The binder covers a surface of the target built mostly from strands, edged by a helix and loops. The target is a bacterial CYTH domain protein, and the sequence shown may be one domain of it. Across the strands the surface is largely nonpolar, with leucine, isoleucine, phenylalanine and tryptophan side chains, but histidine and glutamate break it up. A loop rich in proline and aromatic residues forms another part of the site. The binder is a 63-residue minibinder with three helices. All structures and binding outcomes described here are computed predictions; none has been measured.

Target sequence: MTAEREIKKEIKSAQELQRLLECLPAPIKHSLQLNLYIDTNDGRLADSGQSFRLRVSTDKAWATLKSERRIEQGAFVCDEYEQAVDRKQAIEWLLHIGQFPVLDGKLFAGFLPEFRMLQVKNWAITHRIVSHFKGLVFEMDETMFSDGSFDWEVEIECDDPDFANAVLLEVANNAGIELGDQTLTKQARAMARKPVYQPWIPTGQASLGIPSGVLQK

Starting binder sequence: MITKEDVEKAYEKKKKFLEKNGIDPEKAFKIMKAAAVASAIIRGDDLTDDDIKTLFKDLLNKR

Folding the sequences together gives this model.
């Protein structure tokens, strides 16, 4: 378990994201992530102030359990339990053909209900862009949510929130943009939306009620 | 030779087909693109940074 401390700001559009990127060093990483937000049917984790997700990329998967967030010195702080999991097993569980991935019982003990009670409640697809500037790691996300809507944000994990905020404001000023406040986690924002489609189900026709064969033409 | 006009005509034909079947074509195209992105992730495709940028840019487009 580690404490996660970060500052987080809203980027108001794809265009403003591009302007911000032009004022940062070239990105060191781009990643494409399927975020699967998990709880029991009746929301037991959310009721206890926790959030649970599987994140799947093309080559890795992670399970993450976060405690209820708090504010310390102008930064968001939570306790985080994170474990790399078998990617194939994560996908098989997602497709309802396998069991939930094996987790370290000591890391997750007492926090998770029985795995058979867990289900994907919502999802998002994120393009994460990482740049390093002045000793800080800038994580810029553009996200499509389950209803087809988008948002953009920048996060900086930091030991010194005042320094991180000052550097971020300098970059935003140089880019000629004004960043917005973002007080909600990506999972909270995703959970507020009504899913239209589950993109991991083969071809979206049946899941949308669309007649077979219409979209495949 | 395929012209830009030929491509545009093909797009409009698919749009009309979806509308005739009561399907919002903008929503359907976005959902098909999201499914393609999810499939690439699930298959474990070896995507370059440019591939990722292109795939997500396509999601942002209304088509």
């Amino acid at each position: 378990m580690t404490a996660e401390r970060e500052i987080k700001k809203e980027i108001k559009s794809a265009q403003e994201l591009q302007r911000l990127l032009e004022c940062l060093p070239a990105p060191i990483k781009h990643s494409l992530q399927l975020n699967l937000y998990i709880d029991t049917n009746d929301g037991r984790l959310a009721d206890s102030g926790q959030s649970f997700r599987l994140r799947v990329s093309t080559d890795k998967a992670w399970a993450t359990l976060k405690s209820e967030r708090r504010i310390e010195q102008g930064a968001f702080v939570c306790d985080e339990y994170e474990q790399a999991v078998d990617r194939k097993q994560a996908i098989e569980w997602l497709l309802h053909i396998g069991q939930f991935p094996v987790l370290d019982g000591k890391l997750f003990a007492g926090f998770l209900p029985e795995f058979r009670m867990l289900q994907v409640k919502n999802w998002a697809i994120t393009h994460r862009i990482v740049s390093h500037f002045k000793g800080l790691v800038f994580e810029m996300d553009e996200t499509m949510f389950s209803d087809g809507s988008f948002d953009w944000e920048v996060e900086i994990e930091c030991d010194d929130p005042d320094f991180a905020n000052a550097v971020l404001l300098e970059v935003a000023n140089n880019a000629g943009i004004e960043l917005g406040d973002q007080t909600l986690t990506k999972q909270a924002r995703a959970m507020a939306r009504k899913p239209v489609y589950q993109p991991w189900i083969p071809t979206g026709q049946a899941s949308l009620g669309i007649p077979s064969g219409v979209l495949q033409k | 030779m395929i012209t830009k006009e030929d491509v545009e005509k093909a797009y409009e034909k698919k749009k009309k087909f979806l509308e005739k079947n009561g399907i919002d074509p903008e929503k359907a195209f976005k959902i098909m693109k999201a499914a393609a992105v999810a499939s690439a992730i699930i298959r474990g495709d070896d995507l370059t940074d440019d591939d990722i940028k292109t795939l997500f840019k396509d999601l942002l487009n209304k088509r």

In the starting model, the binder's second and third helices make nearly all the contacts. Ile41 and Ile42 in helix 2 sit near the target's Leu32, Leu34, Ile91 and Trp200, while Phe56 and Leu59 in helix 3 face the target's Phe150. This design is the first parent. Each mutant is compared with the current parent, and replaces it only if its predicted binding is better.

Trial 1: lysine 14 to leucine, phenylalanine 56 to serine

Swap in leucine at position 14 and serine at position 56, and the binder ends up a weaker binder by prediction. The parent stays. Lys14, in helix 1, has no steady target contact, whereas Leu14 packs against the target's Ile210. In helix 3, Phe56 touches the target's Ile125, Thr126, His127, Glu142, Thr143 and Phe150. Ser56 hydrogen-bonds to the target's His127 and Glu142 but keeps packing only with His127, and the modelled pose shifts. Serine is small and polar, so the lost nonpolar packing probably outweighs the new hydrogen bonds.

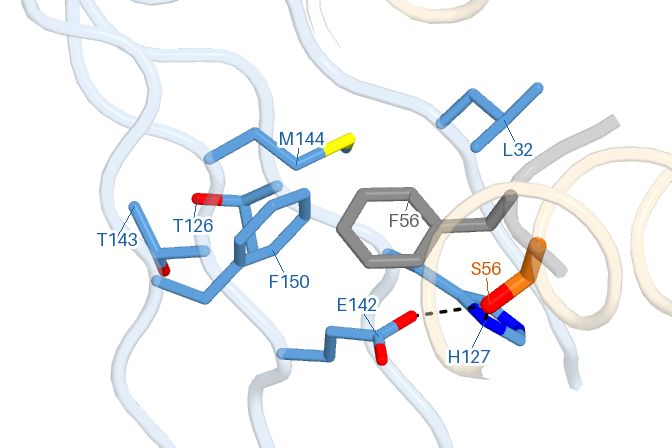
Close-up of phenylalanine 56 to serine, with the old side chain in gray, the new one in orange, and the target's Leu32, Thr126, His127, Glu142, Thr143, Met144 and Phe150 in blue. Throughout, dashed lines are the polar contacts of just the one model drawn; the description keeps to bonds found in a majority of the models.

Trial 2: alanine 38 to valine, glycine 44 to leucine

The likely effect of changing alanine 38 to valine and glycine 44 to leucine is that predicted binding gets weaker. The parent is kept. Ala38, in helix 2, rests on the target's Pro199. Val38 keeps that contact and adds the target's Leu34, Ile125 and Trp200. In the loop after the helix, residue 44 is only marginally in contact with the target's Thr58 and Arg87, before and after. The contacts at position 38 increase, so they do not explain the decline, and the pair leaves open which change is responsible.

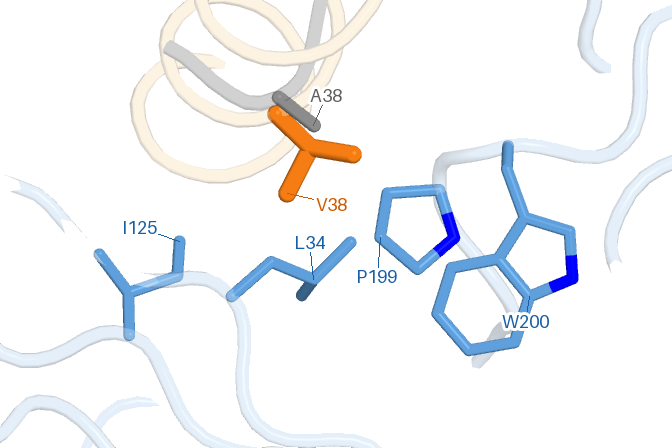
Close-up of alanine 38 to valine, with the target's Leu34, Ile125, Pro199 and Trp200.

Trial 3: serine 39 to glutamine, phenylalanine 56 to methionine

Together, serine 39 to glutamine and phenylalanine 56 to methionine are likely, relative to the parent, beneficial for binding the target. This mutant becomes the new parent. Ser39, in helix 2, has no steady target contact, while the side chain of Gln39 hydrogen-bonds to the backbone of the target's Trp200. Met56 gives up several of the phenylalanine's contacts but keeps the target's His127 and Glu142 and gains Leu32. Nearby, the binder's Leu60 now also packs against the target's Trp152. Glutamine's longer polar side chain may help by reaching a partner that serine does not, although the two changes are not separated.

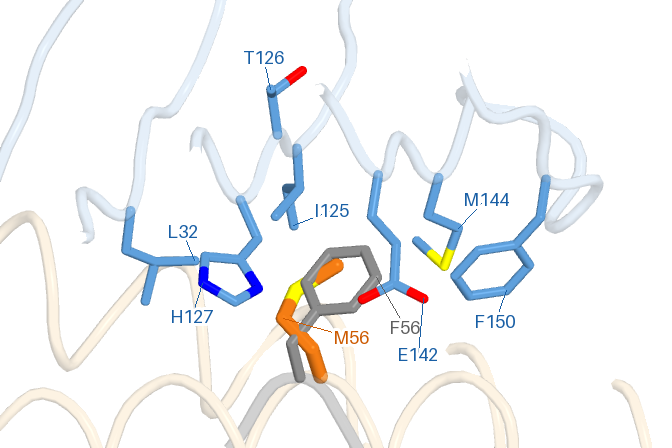
Close-up of phenylalanine 56 to methionine, with the target's Leu32, Ile125, Thr126, His127, Glu142, Met144 and Phe150.

Trial 4: arginine 43 to asparagine, leucine 47 to lysine

The paired change of arginine 43 to asparagine and leucine 47 to lysine is predicted to hurt binding. The parent from trial 3 stands. Arg43, near the end of helix 2, makes only slight contact with the target's Arg87; Asn43 instead lies at the margin of the target's Pro195. Leu47, in the loop, packs against the target's Thr58, and Lys47 has no steady target contact. The whole pose also differs from the parent's. Replacing a nonpolar side chain with a charged one plausibly costs the packing at position 47, but the altered pose blurs any finer reading.

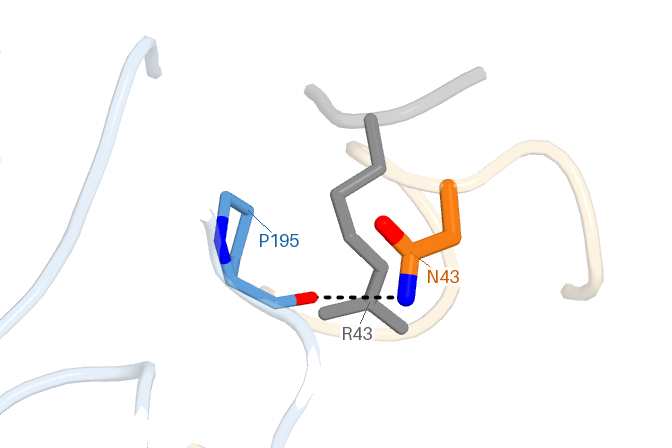
Close-up of arginine 43 to asparagine, with the old binder laid onto the new pose and the target's Pro195 shown.

Trial 5: leucine 47 to isoleucine, leucine 59 to glycine

Swap in isoleucine at position 47 and glycine at position 59, and the model gives a weaker binder. The parent is unchanged. Ile47 keeps the loop's contact with the target's Thr58 and adds Leu32. In helix 3, Leu59 packs against the target's Met144 and Phe150, but Gly59 has no steady contact with the target. The pose shifts, and the binder's Leu60 loses the target's Phe150 and Trp152. Glycine has no side chain to fill the space leucine occupied, which probably contributes to the loss.

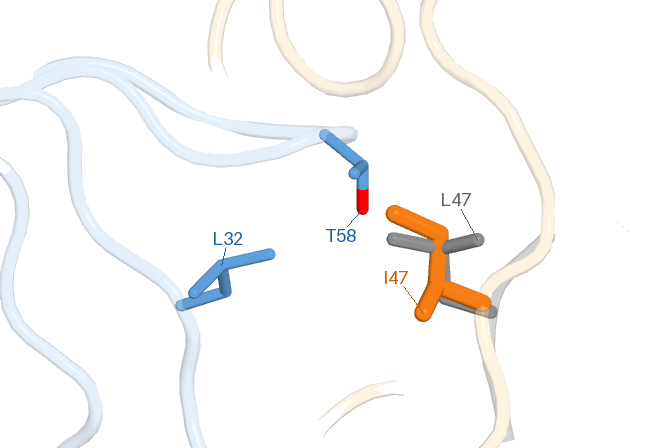
Close-up of leucine 47 to isoleucine, with the target's Leu32 and Thr58.

Trial 6: lysine 30 to serine, alanine 35 to isoleucine

The likely effect of changing lysine 30 to serine and alanine 35 to isoleucine is that predicted binding gets much weaker. The parent is retained. Both residues are in helix 2. In the parent, Lys30 packs against the target's Gly148 and its side chain hydrogen-bonds to that residue's backbone, while Ala35 packs against the target's Tyr197. The mutant's placement on the target is too uncertain to assign new contacts. Serine is shorter than lysine and may not keep the link to Gly148, but the bulkier isoleucine could matter as well.

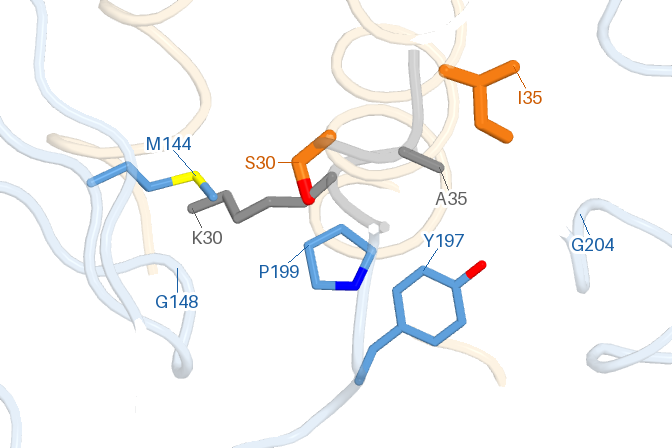
Close-up of alanine 35 to isoleucine and lysine 30 to serine, with the mutant laid onto the earlier design's pose and the target's Met144, Gly148, Tyr197, Pro199 and Gly204.

Trial 7: isoleucine 31 to methionine, lysine 33 to leucine

Isoleucine 31 to methionine with lysine 33 to leucine is likely, relative to the parent, beneficial for binding the target. This mutant becomes the new parent. In helix 2, Met31 keeps the isoleucine's packing against the target's Tyr197 and Leu208. Position 33 has no steady target contact before or after. Elsewhere, the binder's Met56 gains the target's Phe150, while Met32 loses Leu215 and Lys53 loses His30. These mixed contact changes do not clearly account for the predicted gain, nor do they show which change matters more.

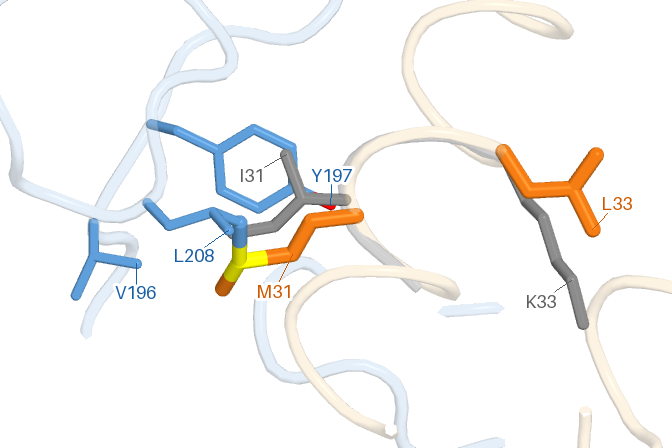
Close-up of isoleucine 31 to methionine and lysine 33 to leucine, with the target's Val196, Tyr197 and Leu208.

Trial 8: lysine 14 to alanine, phenylalanine 17 to tyrosine

The paired change of lysine 14 to alanine and phenylalanine 17 to tyrosine is predicted to hurt binding badly. The parent from trial 7 stays. Both positions are in helix 1, and in the parent neither has a steady target contact. The model finds no dependable placement for this mutant, so its new contacts cannot be read. The parent's contacts give no direct reason for so large a loss.

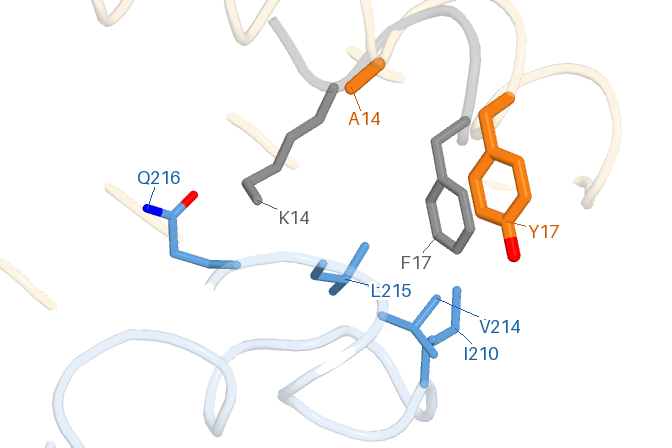
Close-up of lysine 14 to alanine and phenylalanine 17 to tyrosine, with the mutant laid onto the earlier design's pose and the target's Ile210, Val214, Leu215 and Gln216.

Trial 9: alanine 28 to glycine, methionine 56 to arginine

Swap in glycine at position 28 and arginine at position 56, and the binder ends up a much weaker binder by prediction. The parent is kept. Ala28, in helix 2, only grazes the target's Leu208, and Gly28 makes no steady contact. Met56 packs against the target's Leu32, His127, Glu142 and Phe150. Arg56 keeps His127 and Glu142 and hydrogen-bonds to the target's Gln18, but loses Leu32 and Phe150. The binder's Leu60 also loses Trp152, though Ala34 gains Met144 and Lys53 gains His30. A charged side chain is probably a poor substitute for methionine beside the nonpolar Leu32 and Phe150.

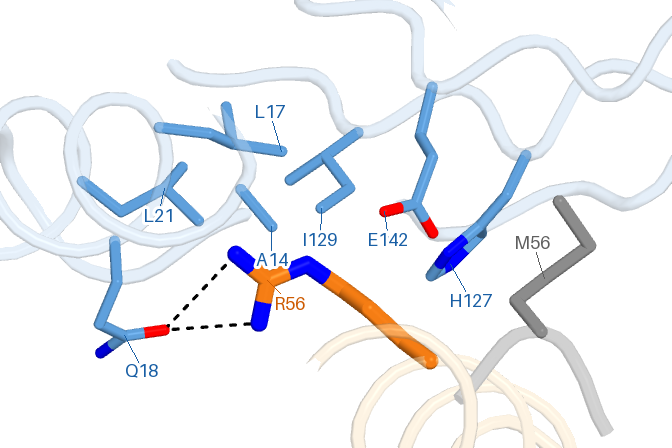
Close-up of methionine 56 to arginine, with the target's Ala14, Leu17, Gln18, Leu21, His127, Ile129 and Glu142.

Trial 10: methionine 31 to threonine, methionine 56 to tyrosine

The likely effect of changing methionine 31 to threonine and methionine 56 to tyrosine is that predicted binding gets much weaker. The parent remains. Thr31 keeps the target's Tyr197 and Leu208 and adds Ser207. Tyr56 keeps all of the methionine's contacts, adds Ile125 and Thr143, and its side chain hydrogen-bonds to the target's backbone at Ile125, Glu142, Thr143 and Met144. Lys53 gains His30, but Lys30 loses both its packing and its hydrogen bond at the target's Gly148. That loss may contribute, yet the contacts as a whole do not explain the size of the drop.

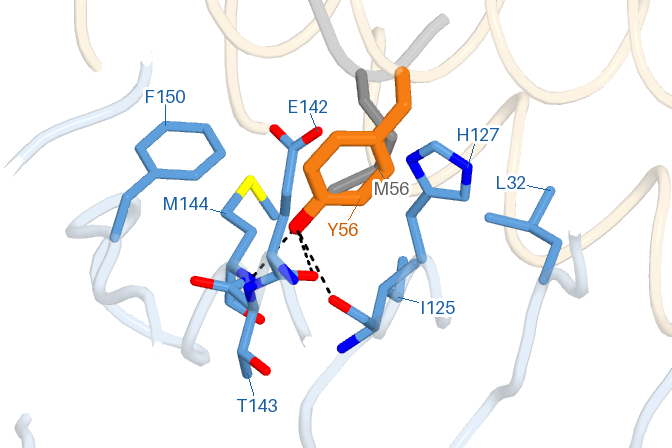
Close-up of methionine 56 to tyrosine, with the target's Leu32, Ile125, His127, Glu142, Thr143, Met144 and Phe150.

Trial 11: lysine 53 to serine, leucine 59 to phenylalanine

Lysine 53 to serine with leucine 59 to phenylalanine is likely, relative to the parent, strongly detrimental to binding the target. The parent stays in place. Both changes are in helix 3. Lys53 lies at the edge of the target's His30 and His127, while Ser53 packs against His30. Phe59 touches the same target residues as Leu59, Met144 and Phe150. Around them, Lys14 gains Gly209, Ala34 gains Met144, and Met31 forms a backbone hydrogen bond to Tyr197, but Lys30 loses Met144 and Gly148. Phenylalanine's greater bulk may disturb the neighboring packing, though the pair does not isolate it.

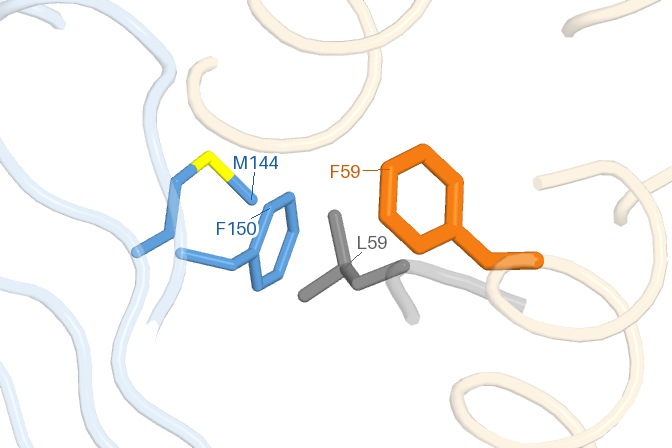
Close-up of leucine 59 to phenylalanine, with the old binder laid onto the new pose and the target's Met144 and Phe150.

Trial 12: lysine 27 to valine, isoleucine 42 to proline

The paired change of lysine 27 to valine and isoleucine 42 to proline is predicted to hurt binding severely. The parent is unchanged. Lys27 has no steady target contact. Ile42, also in helix 2, packs against the target's Ile91 and Trp200, and its backbone hydrogen-bonds to the target's Arg87. No trustworthy placement emerges for the mutant. Proline tends to disrupt helices, so it is a plausible cause, but valine 27 is not ruled out.

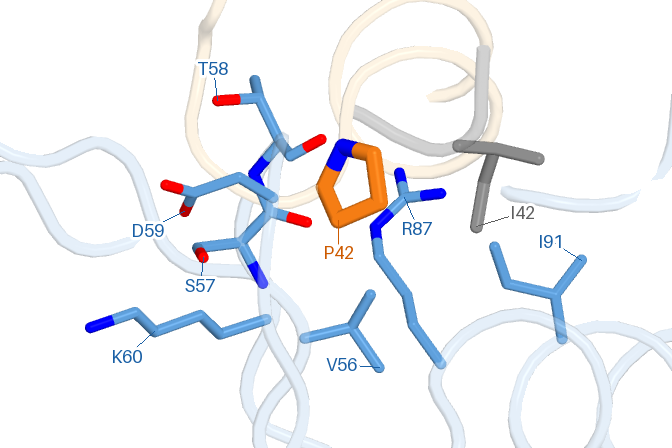
Close-up of isoleucine 42 to proline, with the mutant laid onto the earlier design's pose and the target's Val56, Ser57, Thr58, Asp59, Lys60, Arg87 and Ile91.

Trial 13: leucine 18 to tyrosine, methionine 56 to histidine

Swap in tyrosine at position 18 and histidine at position 56, and the model gives a much weaker binder. The parent is retained. Leu18, in helix 1, has no steady target contact; the side chain of Tyr18 hydrogen-bonds to the backbone of the target's Leu208. His56 packs against and hydrogen-bonds to the target's His127 and Glu142, but loses Leu32 and Phe150. The pose shifts, and both Lys30 and Leu59 lose Met144. Histidine is more polar than methionine, so the added hydrogen bonds probably do not repay the lost nonpolar packing.

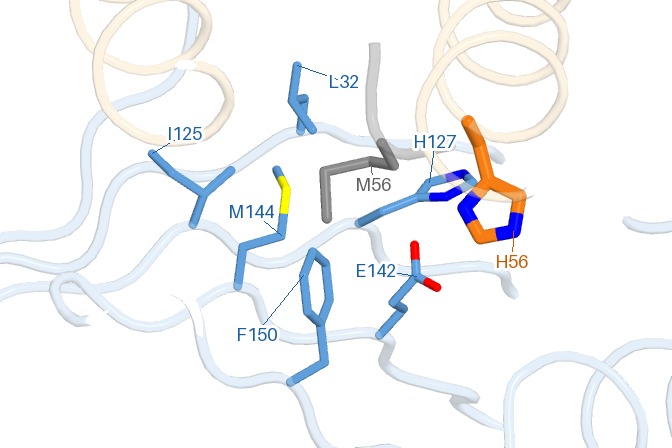
Close-up of methionine 56 to histidine, with the target's Leu32, Ile125, His127, Glu142, Met144 and Phe150.

Trial 14: methionine 31 to glutamate, leucine 59 to proline

The likely effect of changing methionine 31 to glutamate and leucine 59 to proline is that predicted binding gets weaker. The parent stays. Glu31 keeps the target's Tyr197 but loses Leu208, and Pro59 has no steady contact where Leu59 packs against Met144 and Phe150. Leu33 gains Met144 and Ala34 gains Trp123 and Pro199, while Met56 loses Glu142. Glutamate's charge is probably a poor match for the nonpolar Leu208, but the loss at position 59 may weigh as much.

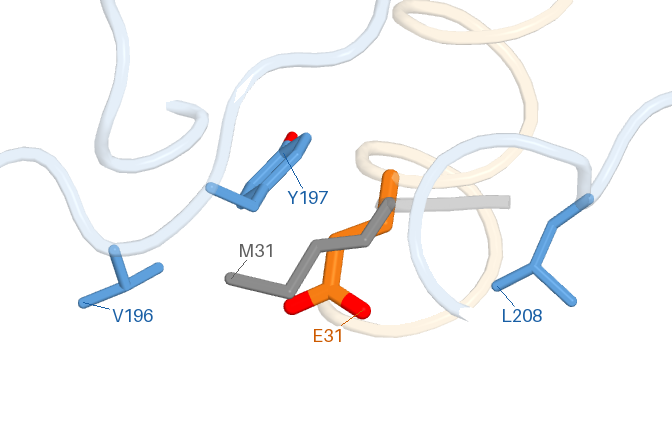
Close-up of methionine 31 to glutamate, with the target's Val196, Tyr197 and Leu208.

Trial 15: leucine 18 to methionine, isoleucine 41 to alanine

Leucine 18 to methionine with isoleucine 41 to alanine is likely, relative to the parent, strongly detrimental to binding the target. The parent is kept. Leu18 has no steady target contact. Ile41, in helix 2, packs against the target's Leu32, Leu34, Val56 and Ser57, and its backbone hydrogen-bonds to Arg87. The mutant has no reliable modelled placement. Alanine is much smaller than isoleucine and likely fills this nonpolar site poorly, although methionine 18 may also contribute.

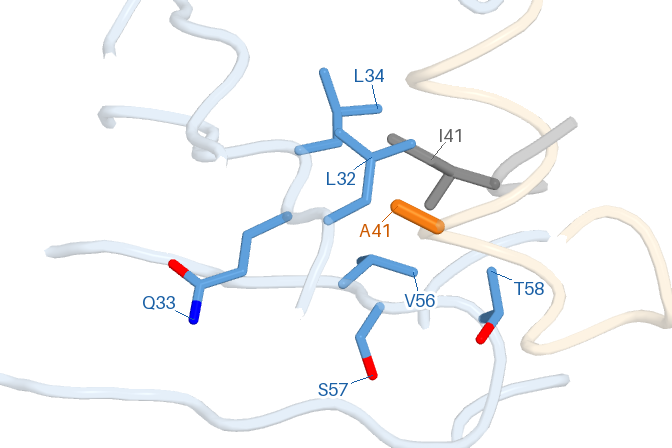
Close-up of isoleucine 41 to alanine, with the mutant laid onto the earlier design's pose and the target's Leu32, Gln33, Leu34, Val56, Ser57 and Thr58.

The overall best and what the target wants

The overall best is the mutant from trial 7, predicted to bind better than the starting design. It carries methionine 31, leucine 33, glutamine 39 and methionine 56.

Final binder sequence: MITKEDVEKAYEKKKKFLEKNGIDPEKAFKMMLAAAVAQAIIRGDDLTDDDIKTLMKDLLNKR

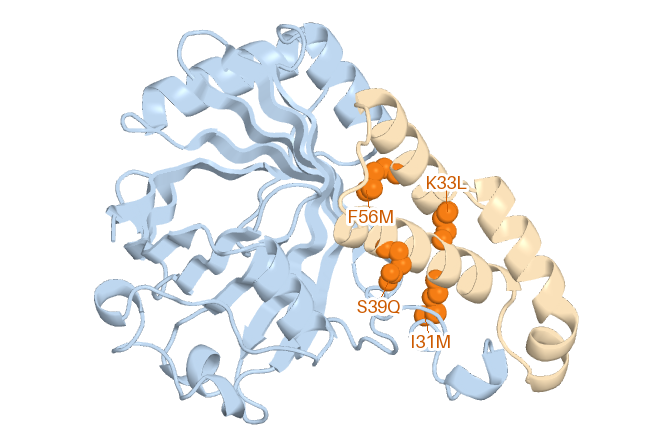
The whole final complex, with the target in pale blue, the binder in pale orange, and the side chains that differ from the start as orange spheres.

The predictions favor a mostly nonpolar binder face with a few well-placed polar contacts. At position 56, methionine is the best choice tried, beside the target's Leu32, His127, Glu142 and Phe150. Serine, arginine, tyrosine and histidine all appear in weaker mutants, even though each forms hydrogen bonds there. More hydrogen bonds are therefore no guarantee of better predicted binding, though every one of these changes has a partner.

Position 59 favors leucine against the target's Met144 and Phe150; glycine, phenylalanine and proline all accompany losses. Ile41 and Ile42 supply nonpolar packing near the target's Leu32, Leu34, Ile91 and Trp200, and the predictions give reason to avoid alanine at 41 and proline at 42. Position 31 favors methionine beside the target's Tyr197 and Leu208, over threonine or glutamate.

Two polar contacts look worth keeping: Gln39 with the backbone of the target's Pro199 and Trp200, and Lys30 with the backbone of Gly148. Small alanines at 35 and 38 sit against the target's proline-rich loop, and the larger side chains tried there come with weaker predictions. Val37 and Ile52 also pack in the final interface, but neither is tested.

Helix 1 deserves caution too. Changes at 14, 17 and 18 all occur in weaker mutants despite little or no target contact in the parent. Because the changes come in pairs, these are preferences to test one at a time, not settled rules.